Designing a minibinder against a minor tail protein

An asparagine just past the end of a β-strand marks this site on the minor tail protein, and the starting 72-residue minibinder gathered several of its residues around it. The structures and outcomes that follow are all computed predictions, with no affinity measurement behind them.

Target sequence: MSEYQAAHRRACASAITALGNRIGLYAGSTRVGTVFSDTTWGTATDVTEGGVAKAQVTGSTVTITIPESTVSNGTTIDRYGIHNGSTLLRTEELPVSLVINDGSQEAQVQVTPTFKYRGE

Starting binder: SIRVDIIFAKKNAEENERIIRERLKSVGIEAEAPKDAFSPKNMEISVEVSAEELPKVKEALKGLVIALQIYN

Backbone model:
């Protein structure tokens, strides 16, 4: 196991987040619509979770509109994805999932994306 | 318990709130007063439900509300 120093973890986290900043919504592994919103990644900071030292980068909160008639009623939107252009890099769970009950109306989701990096 | 935010349109908000509360009461759920949702077009009512109550709430509100925000 590598012994990453805090400054190195922060540098790695910043470099990884710089690879892409476009946010899209997902229902499981299925892309929800075609709308993206671009976050602005903040400064990497040190955090500890469960006794594990990590770097964390938090992006600015973005609002993503789900246009009318995008998904069927009953669809649960439970993930967001980070993209480089249109290329998906990773998905994360939303802390608050959204069940679309009336898809004939538009809805909005706010996403504050995060990335945590501990190294190998 | 599971926190759920019920999102409904401001258009006819008073009547929609009355109906939503009536439907929630039919499945044994009481809710506080609504507040503005994030979207300026919408209102929000929050409830706390069990895992067994969640599908009942989804069914009771079918066709009336825009969306449910479910806290995991």
């Amino acid at each position: 196991m590598s012994e990453y120093q805090a400054a190195h973890r922060r540098a790695c986290a910043s470099a990884i987040t710089a690879l892409g900043n476009r946010i899209g919504l997902y229902a499981g592994s299925t892309r929800v619509g075609t709308v993206f919103s671009d976050t602005t990644w903040g400064t990497a900071t040190d955090v500890t979770e469960g006794g594990v030292a990590k770097a964390q980068v938090t992006g600015s909160t973005v609002t993503i509109t789900i246009p009318e008639s995008t998904v069927s009623n009953g669809t649960t939107i439970d993930r967001y994805g980070i993209h480089n252009g249109s290329t998906l890099l990773r998905t994360e769970e939303l802390p608050v999932s959204l069940v679309i009950n009336d898809g004939s109306q538009e809805a909005q989701v706010q996403v504050t994306p995060t990335f945590k990096y501990r190294g190998e | 318990s599971i926190r759920v935010d019920i999102i409904f349109a401001k258009k006819n908000a008073e009547e929609n709130e009355r109906i939503i509360r009536e439907r929630l009461k039919s499945v044994g759920i009481e809710a506080e007063a609504p507040k503005d949702a994030f979207s300026p077009k919408n209102m929000e009512i929050s409830v706390e439900v069990s895992a067994e109550e969640l599908p009942k709430v989804k069914e009771a509100l079918k066709g009336l509300v825009i969306a449910l925000q479910i806290y995991n």

That asparagine is the target's N101. The binder laid its third strand alongside the target's, joining them through backbone hydrogen bonds: binder I66 to target N101 and D102, L68 to V99, I70 to S97, and the terminal N72 to P95. Between these, binder A67 rested against target L98 and I100, Q69 against L98, and Y71 against V96. The backbones of binder L61 and V65 also bonded to N101, while F38, on a separate binder loop, covered the target's T63, Q108 and Q110. Throughout, T63 and every residue numbered above 72 belong to the target, and all swaps were in the binder. A script chose them, each time altering the working design, meaning the best one so far.

The first design carried N72H at the binder's C-terminus, where the asparagine had held P95 through its backbone. It ranked better and became the working design. The histidine kept that bond and added a hydrogen bond to S97, probably because its ring could reach a polar partner that the shorter amide missed.

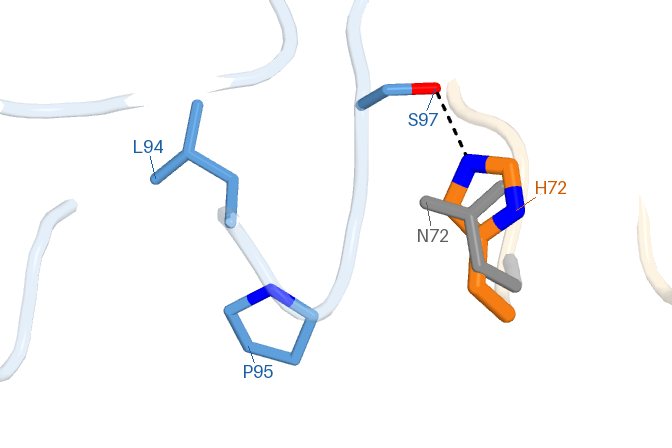
N72H beside target L94, P95 and S97, with the old side chain in gray, the new one in orange and target residues in blue. The close-ups each come from a single predicted structure, whose polar contacts are dashed; only those that persist from model to model count as bonds in the text.

Next came L64F and L68F together. L64, in the loop before the binder's third strand, had only grazed N101, and L68 had paired with the backbone of V99. Predicted affinity was essentially unchanged, and neither swap was kept. F64 stayed at the margin, while F68 laid its ring against V99 and N101. Either that extra contact was worth little here or the other swap offset it.

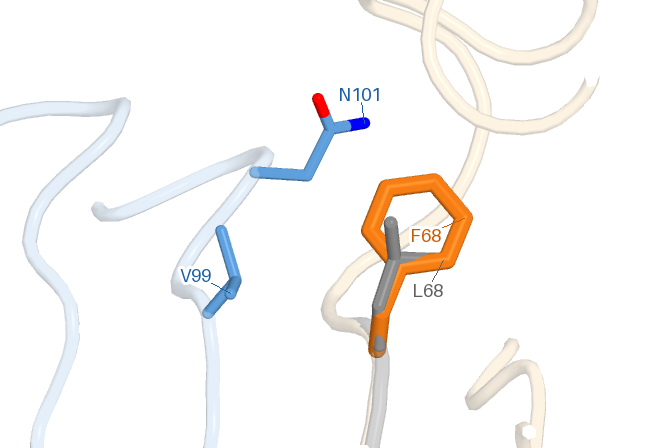
L68F beside target V99 and N101.

L68A cut the same leucine opposite V99 down to a methyl group. This design ranked far worse, and no reliable bound arrangement emerged. Alanine can make the same backbone bonds, so the side chain evidently mattered, perhaps by shielding those bonds from water or bracing the binder's strand.

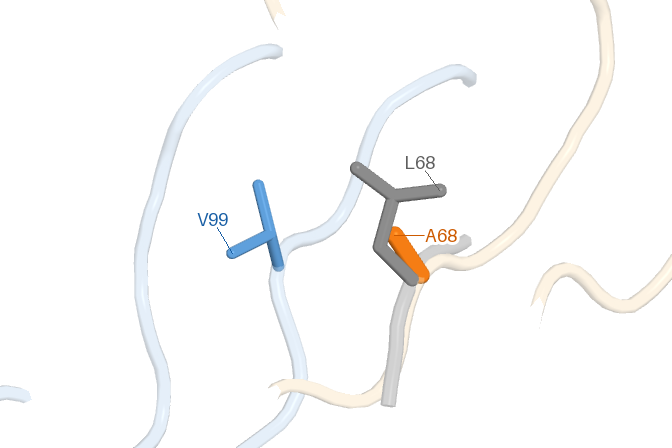
L68A laid onto the earlier design's pose, beside target V99.

A67Y put a large aromatic ring on the neighboring strand position, where alanine had sat against L98. Predicted affinity fell steeply, and again the binder could not be placed with confidence. The likely reading is that this position faces the target too closely to accommodate a tyrosine.

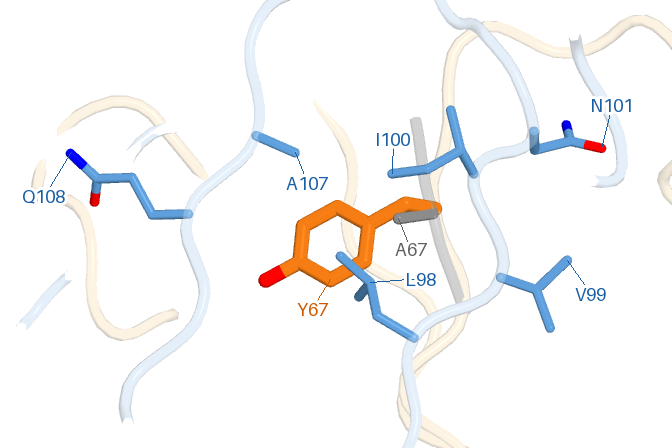
A67Y laid onto the earlier design's pose, among target L98, I100, A107 and Q108.

I66V and H72E altered both ends of the paired segment. I66 had bonded to the backbones of N101 and D102 and leaned on Q105, while H72 had held P95 and S97. The design ranked worse. The binder shifted, with V66 now pairing with Q110 and E72 just brushing Q105, and the bonds from L61 and V65 to N101 disappeared. Either swap could have loosened the original alignment.

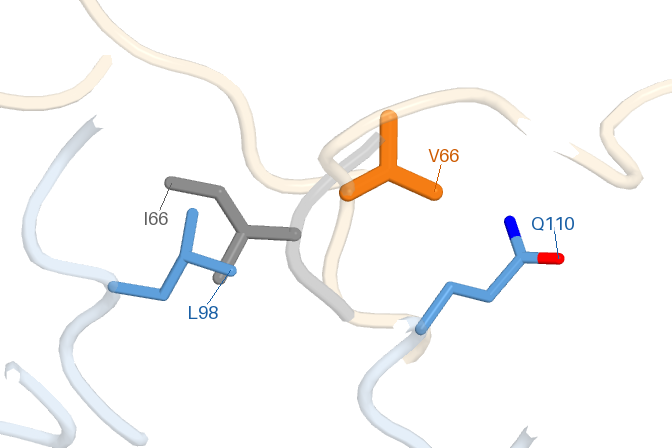
I66V near target L98 and Q110, with the old binder laid onto the new pose.

L61R placed a charge in the binder's second helix, at a leucine whose backbone had bonded to N101. The result was a large fall in predicted affinity. In a shifted pose, the arginine hydrogen-bonded to Q108 and lay against Q110, and V65 no longer rested on N101. Leucine may help seat the helix and the following loop in a way that a long, charged side chain cannot.

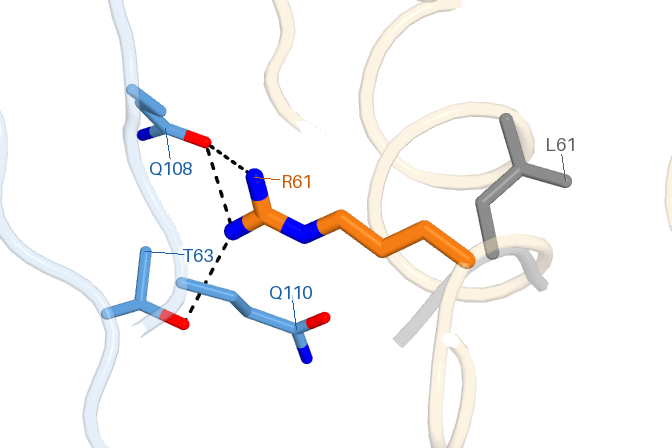
L61R near target T63, Q108 and Q110, with the old binder laid onto the new pose.

Y71H exchanged the strand tyrosine lying against V96 for a smaller ring. Predicted affinity rose, and the swap was carried forward. H71 still touched V96, and its neighbor H72 now settled against P95 as well. A more compact residue may have let the end of the binder lie closer to the target.

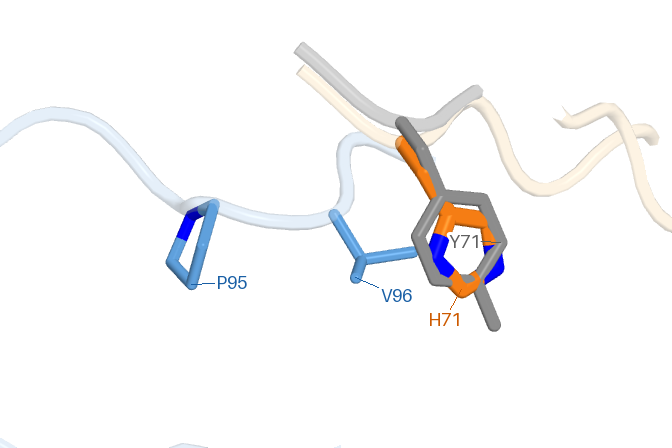
Y71H beside target P95 and V96.

G63N was then combined with H72I. The binder's loop glycine had made only glancing contact with N101, whereas H72 had engaged both P95 and S97. This pair ranked far worse. Binder N63 found no lasting partner, and I72 retained only the backbone bond to P95. Isoleucine has no polar group to offer a serine, which plausibly contributed, though losing a flexible glycine may also have strained the loop.

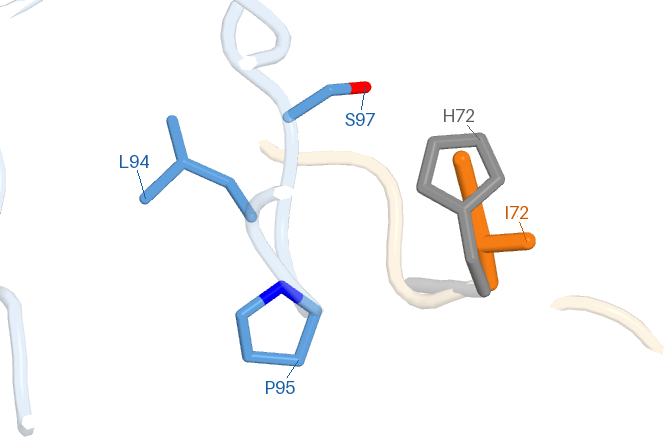
H72I beside target L94, P95 and S97.

L61K and K62E changed the end of the second helix and the start of the loop, where both residues lay at the fringe of N101 in the working design. Predicted affinity fell sharply. K61 made a backbone bond to N101 and E62 remained peripheral, while H72 lost its close fit against P95. These modest changes hardly explain so large a drop, although this design, like L61R, put a charge in place of that leucine.

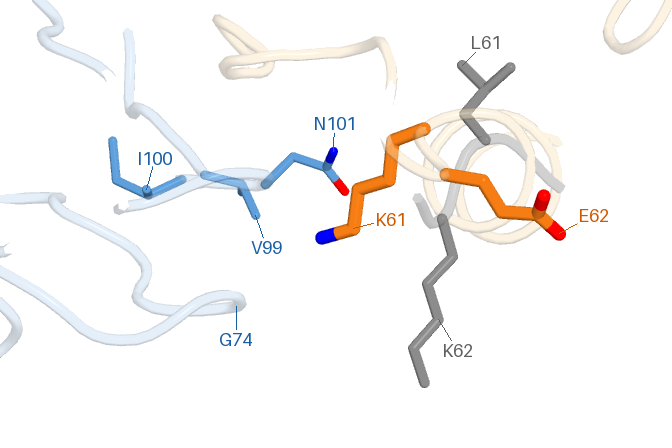
L61K and K62E near target G74, V99, I100 and N101.

In the middle of the strand, A67L and L68I replaced the alanine touching L98 and the leucine paired with V99. The design ranked far worse. The binder adopted a different pose, with L67 against L98 and I100 but the backbone of I68 bonded to Q108. Crowding at position 67 would agree with the tyrosine result, but the branched isoleucine could also have been responsible.

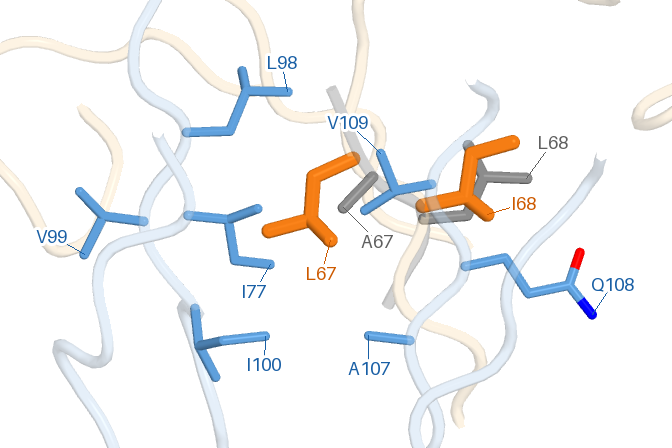
A67L and L68I near target L98, V99, I100 and Q108, with the old binder laid onto the new pose.

G63T and I66Q came next, at the glycine skirting N101 and the isoleucine that bonded to N101 and D102 and touched Q105. Predicted affinity dropped a long way. Q66 preserved the backbone pairing and reached the backbone of E106, but the pose shifted, the new threonine made no consistent contact, and H72 no longer nestled against P95. The added hydrogen bond apparently could not make up for losing the glycine, the hydrophobic side chain, or both.

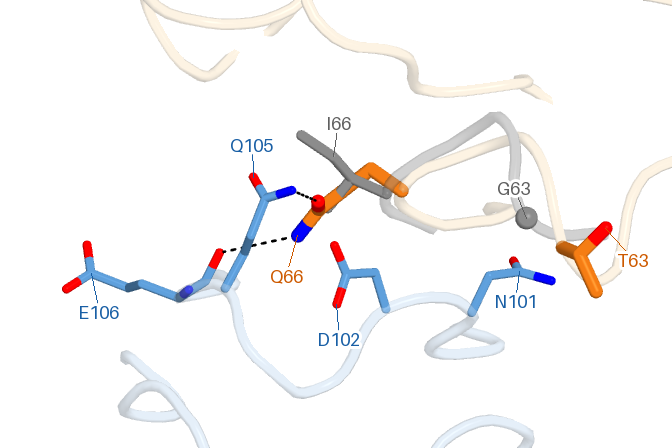
I66Q and G63T near target N101, D102, Q105 and E106.

Q69L made a hydrophobic residue of a strand glutamine that by now only skimmed V96, S97 and L98. The ranking stayed about level, so the glutamine remained. The leucine met A107 in a different pose, which suggests it favored another way of docking without offering any advantage.

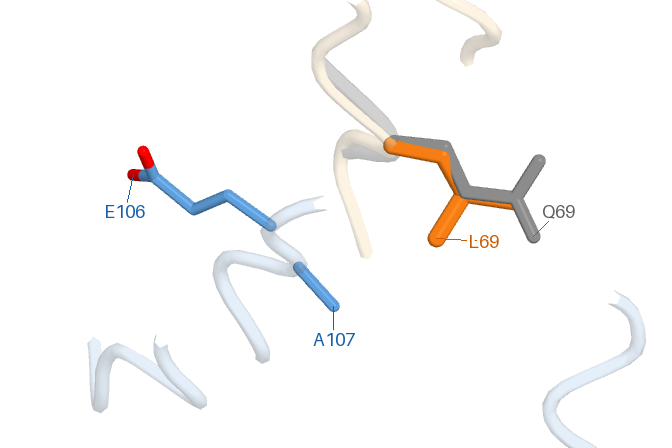
Q69L near target E106 and A107, with the old binder laid onto the new pose.

E48F, at a second-strand position with no persistent target contact, was paired with H72N, which returned the histidine on P95 and S97 to asparagine. This design ranked worse. F48 did not engage the target either, and N72 kept only its backbone bond to P95. That mirrored the first design and supported a role for the S97 bond, although an effect of F48 on the binder's fold could not be excluded.

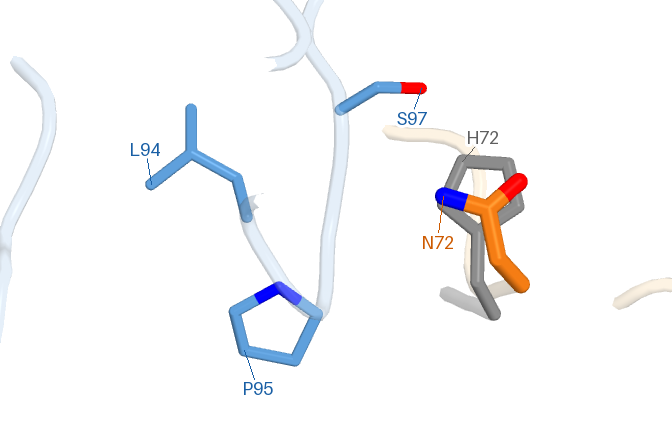
H72N beside target L94, P95 and S97.

F38L and I70V each trimmed a hydrophobic side chain. F38 had covered target T63, Q108 and Q110, and I70 had paired with S97 while touching V99. Predicted affinity rose, and both swaps entered the working design. L38 still lay against Q108 and Q110, and V70 kept the backbone bond, but the contacts with target T63 and V99 dropped away. Lost contacts do not explain a gain, and neither swap was tested alone.

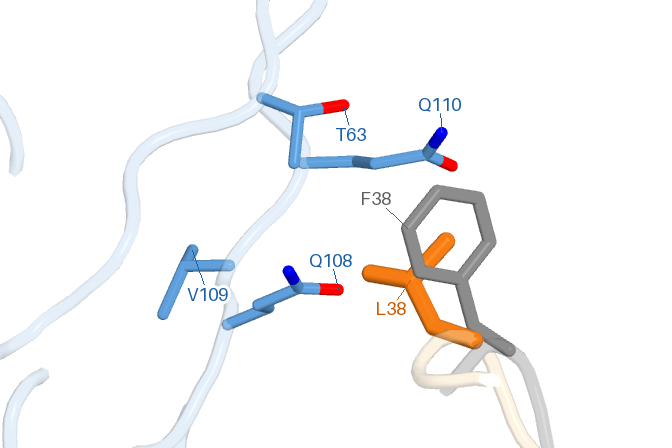
F38L beside target T63, Q108, V109 and Q110.

I66M and L68I changed side-chain shape at the residues paired with N101 and D102 and with V99, leaving both hydrophobic. The design ranked far worse. Their backbone pairing survived and M66 still touched Q105, but V65 lost its backbone bond to N101. This stretch seems sensitive to shape as well as hydrophobicity. Both designs containing I68 fared badly, though each carried another swap.

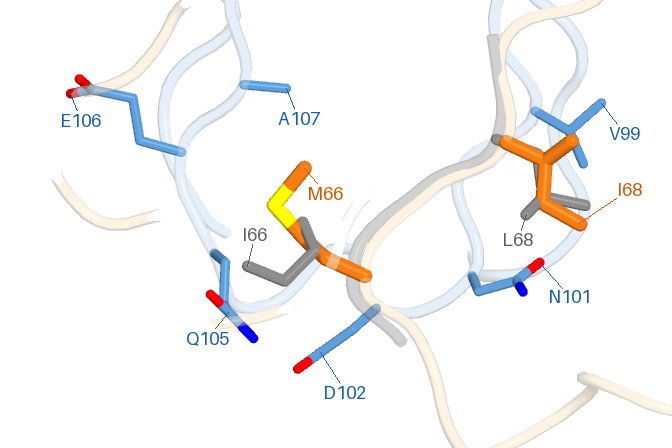
I66M and L68I near target V99, N101, D102 and Q105.

H71F replaced the histidine against V96 with a wholly nonpolar ring. Predicted affinity fell. The phenylalanine touched V96 just as histidine had, so the contacts offered no explanation. Since histidine had also outranked tyrosine, its smaller size or its ring nitrogens may suit this spot.

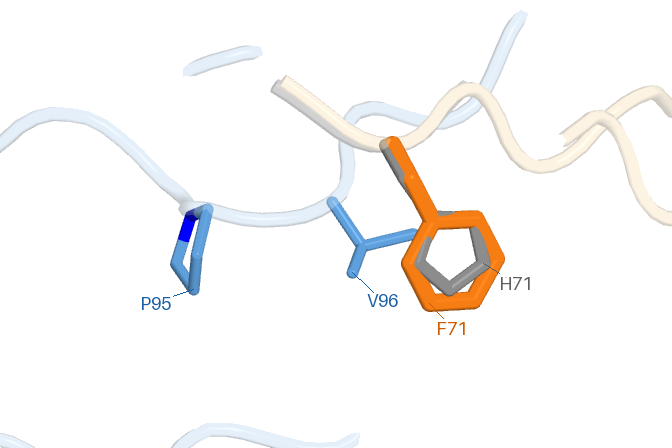
H71F beside target P95 and V96.

K62N and L68F were tried together, at the loop lysine on the edge of N101 and the strand leucine paired with V99. The combination ranked better and became the working design. N62 remained marginal, while F68 kept the backbone bond and spread its ring over V99 and N101. That added surface is an attractive explanation, but the same contacts had brought no gain alongside L64F, so K62N or the intervening swaps may have mattered too.

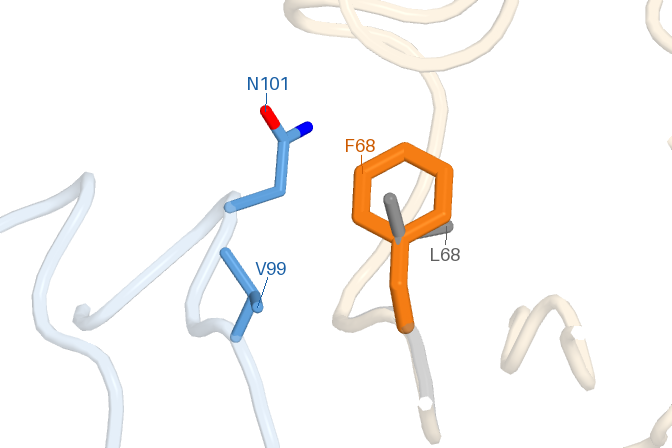
L68F beside target V99 and N101.

H71F was then made in this new background, where the histidine still lay against V96. It ranked far worse. The binder took up a different pose that put F71 against Q105. Phenylalanine had now lost to histidine in both backgrounds, which suggests that the small polar ring helps favor the original alignment.

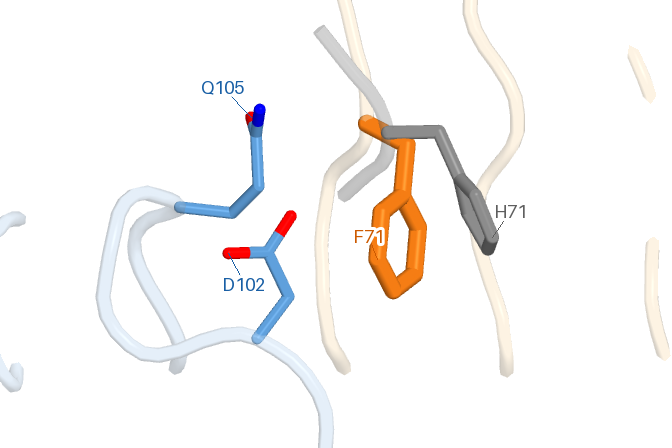
H71F near target D102 and Q105, with the old binder laid onto the new pose.

The best design overall therefore carried F38L, K62N, L68F, I70V, Y71H and N72H. It ranked far better than the starting binder, and its interface was predicted with confidence. In that model the strand pairing ran from P95 to D102, and the binder's separate loop added support: L38 touched target T63 as well as Q108 and Q110, the backbone of S39 bonded to Q108, and K41 formed a salt bridge with E106.

Final binder: SIRVDIIFAKKNAEENERIIRERLKSVGIEAEAPKDALSPKNMEISVEVSAEELPKVKEALNGLVIAFQVHH

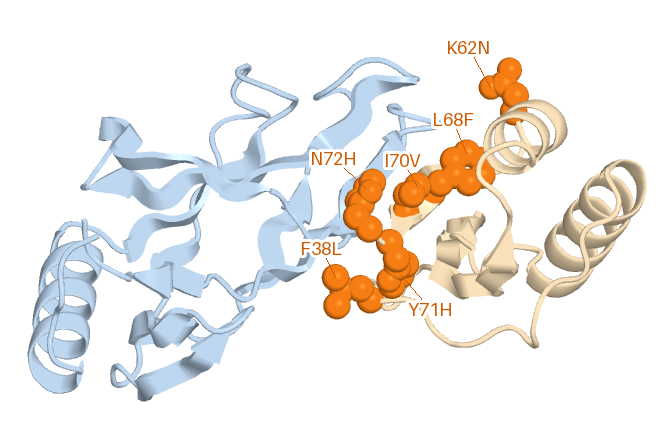
The whole final complex, with the target in pale blue, the binder in pale orange and the side chains that differ from the start as orange spheres.

What the predictions favored against this target was a binder strand held in register, with the backbones of positions 66, 68, 70 and 72 paired to the target and V65 holding N101. Along that strand they preferred isoleucine at 66 beside Q105, a small alanine at 67 against L98 and I100, and leucine or phenylalanine at 68 opposite V99. Valine sufficed at 70, as did leucine at 38 over Q108 and Q110. The clearest individual gains came from histidines, at 71 against V96 and at 72 within hydrogen-bonding reach of S97.

The predictions disfavored bulk at 67, alanine at 68, a charge at 61 and phenylalanine at 71. With less certainty, because those swaps came in pairs, they also argued against isoleucine at 68 and against replacing the binder's G63 or I66. New contacts that came with a displaced binder never raised predicted affinity, so the side chains to favor are those that fit the existing strand pairing.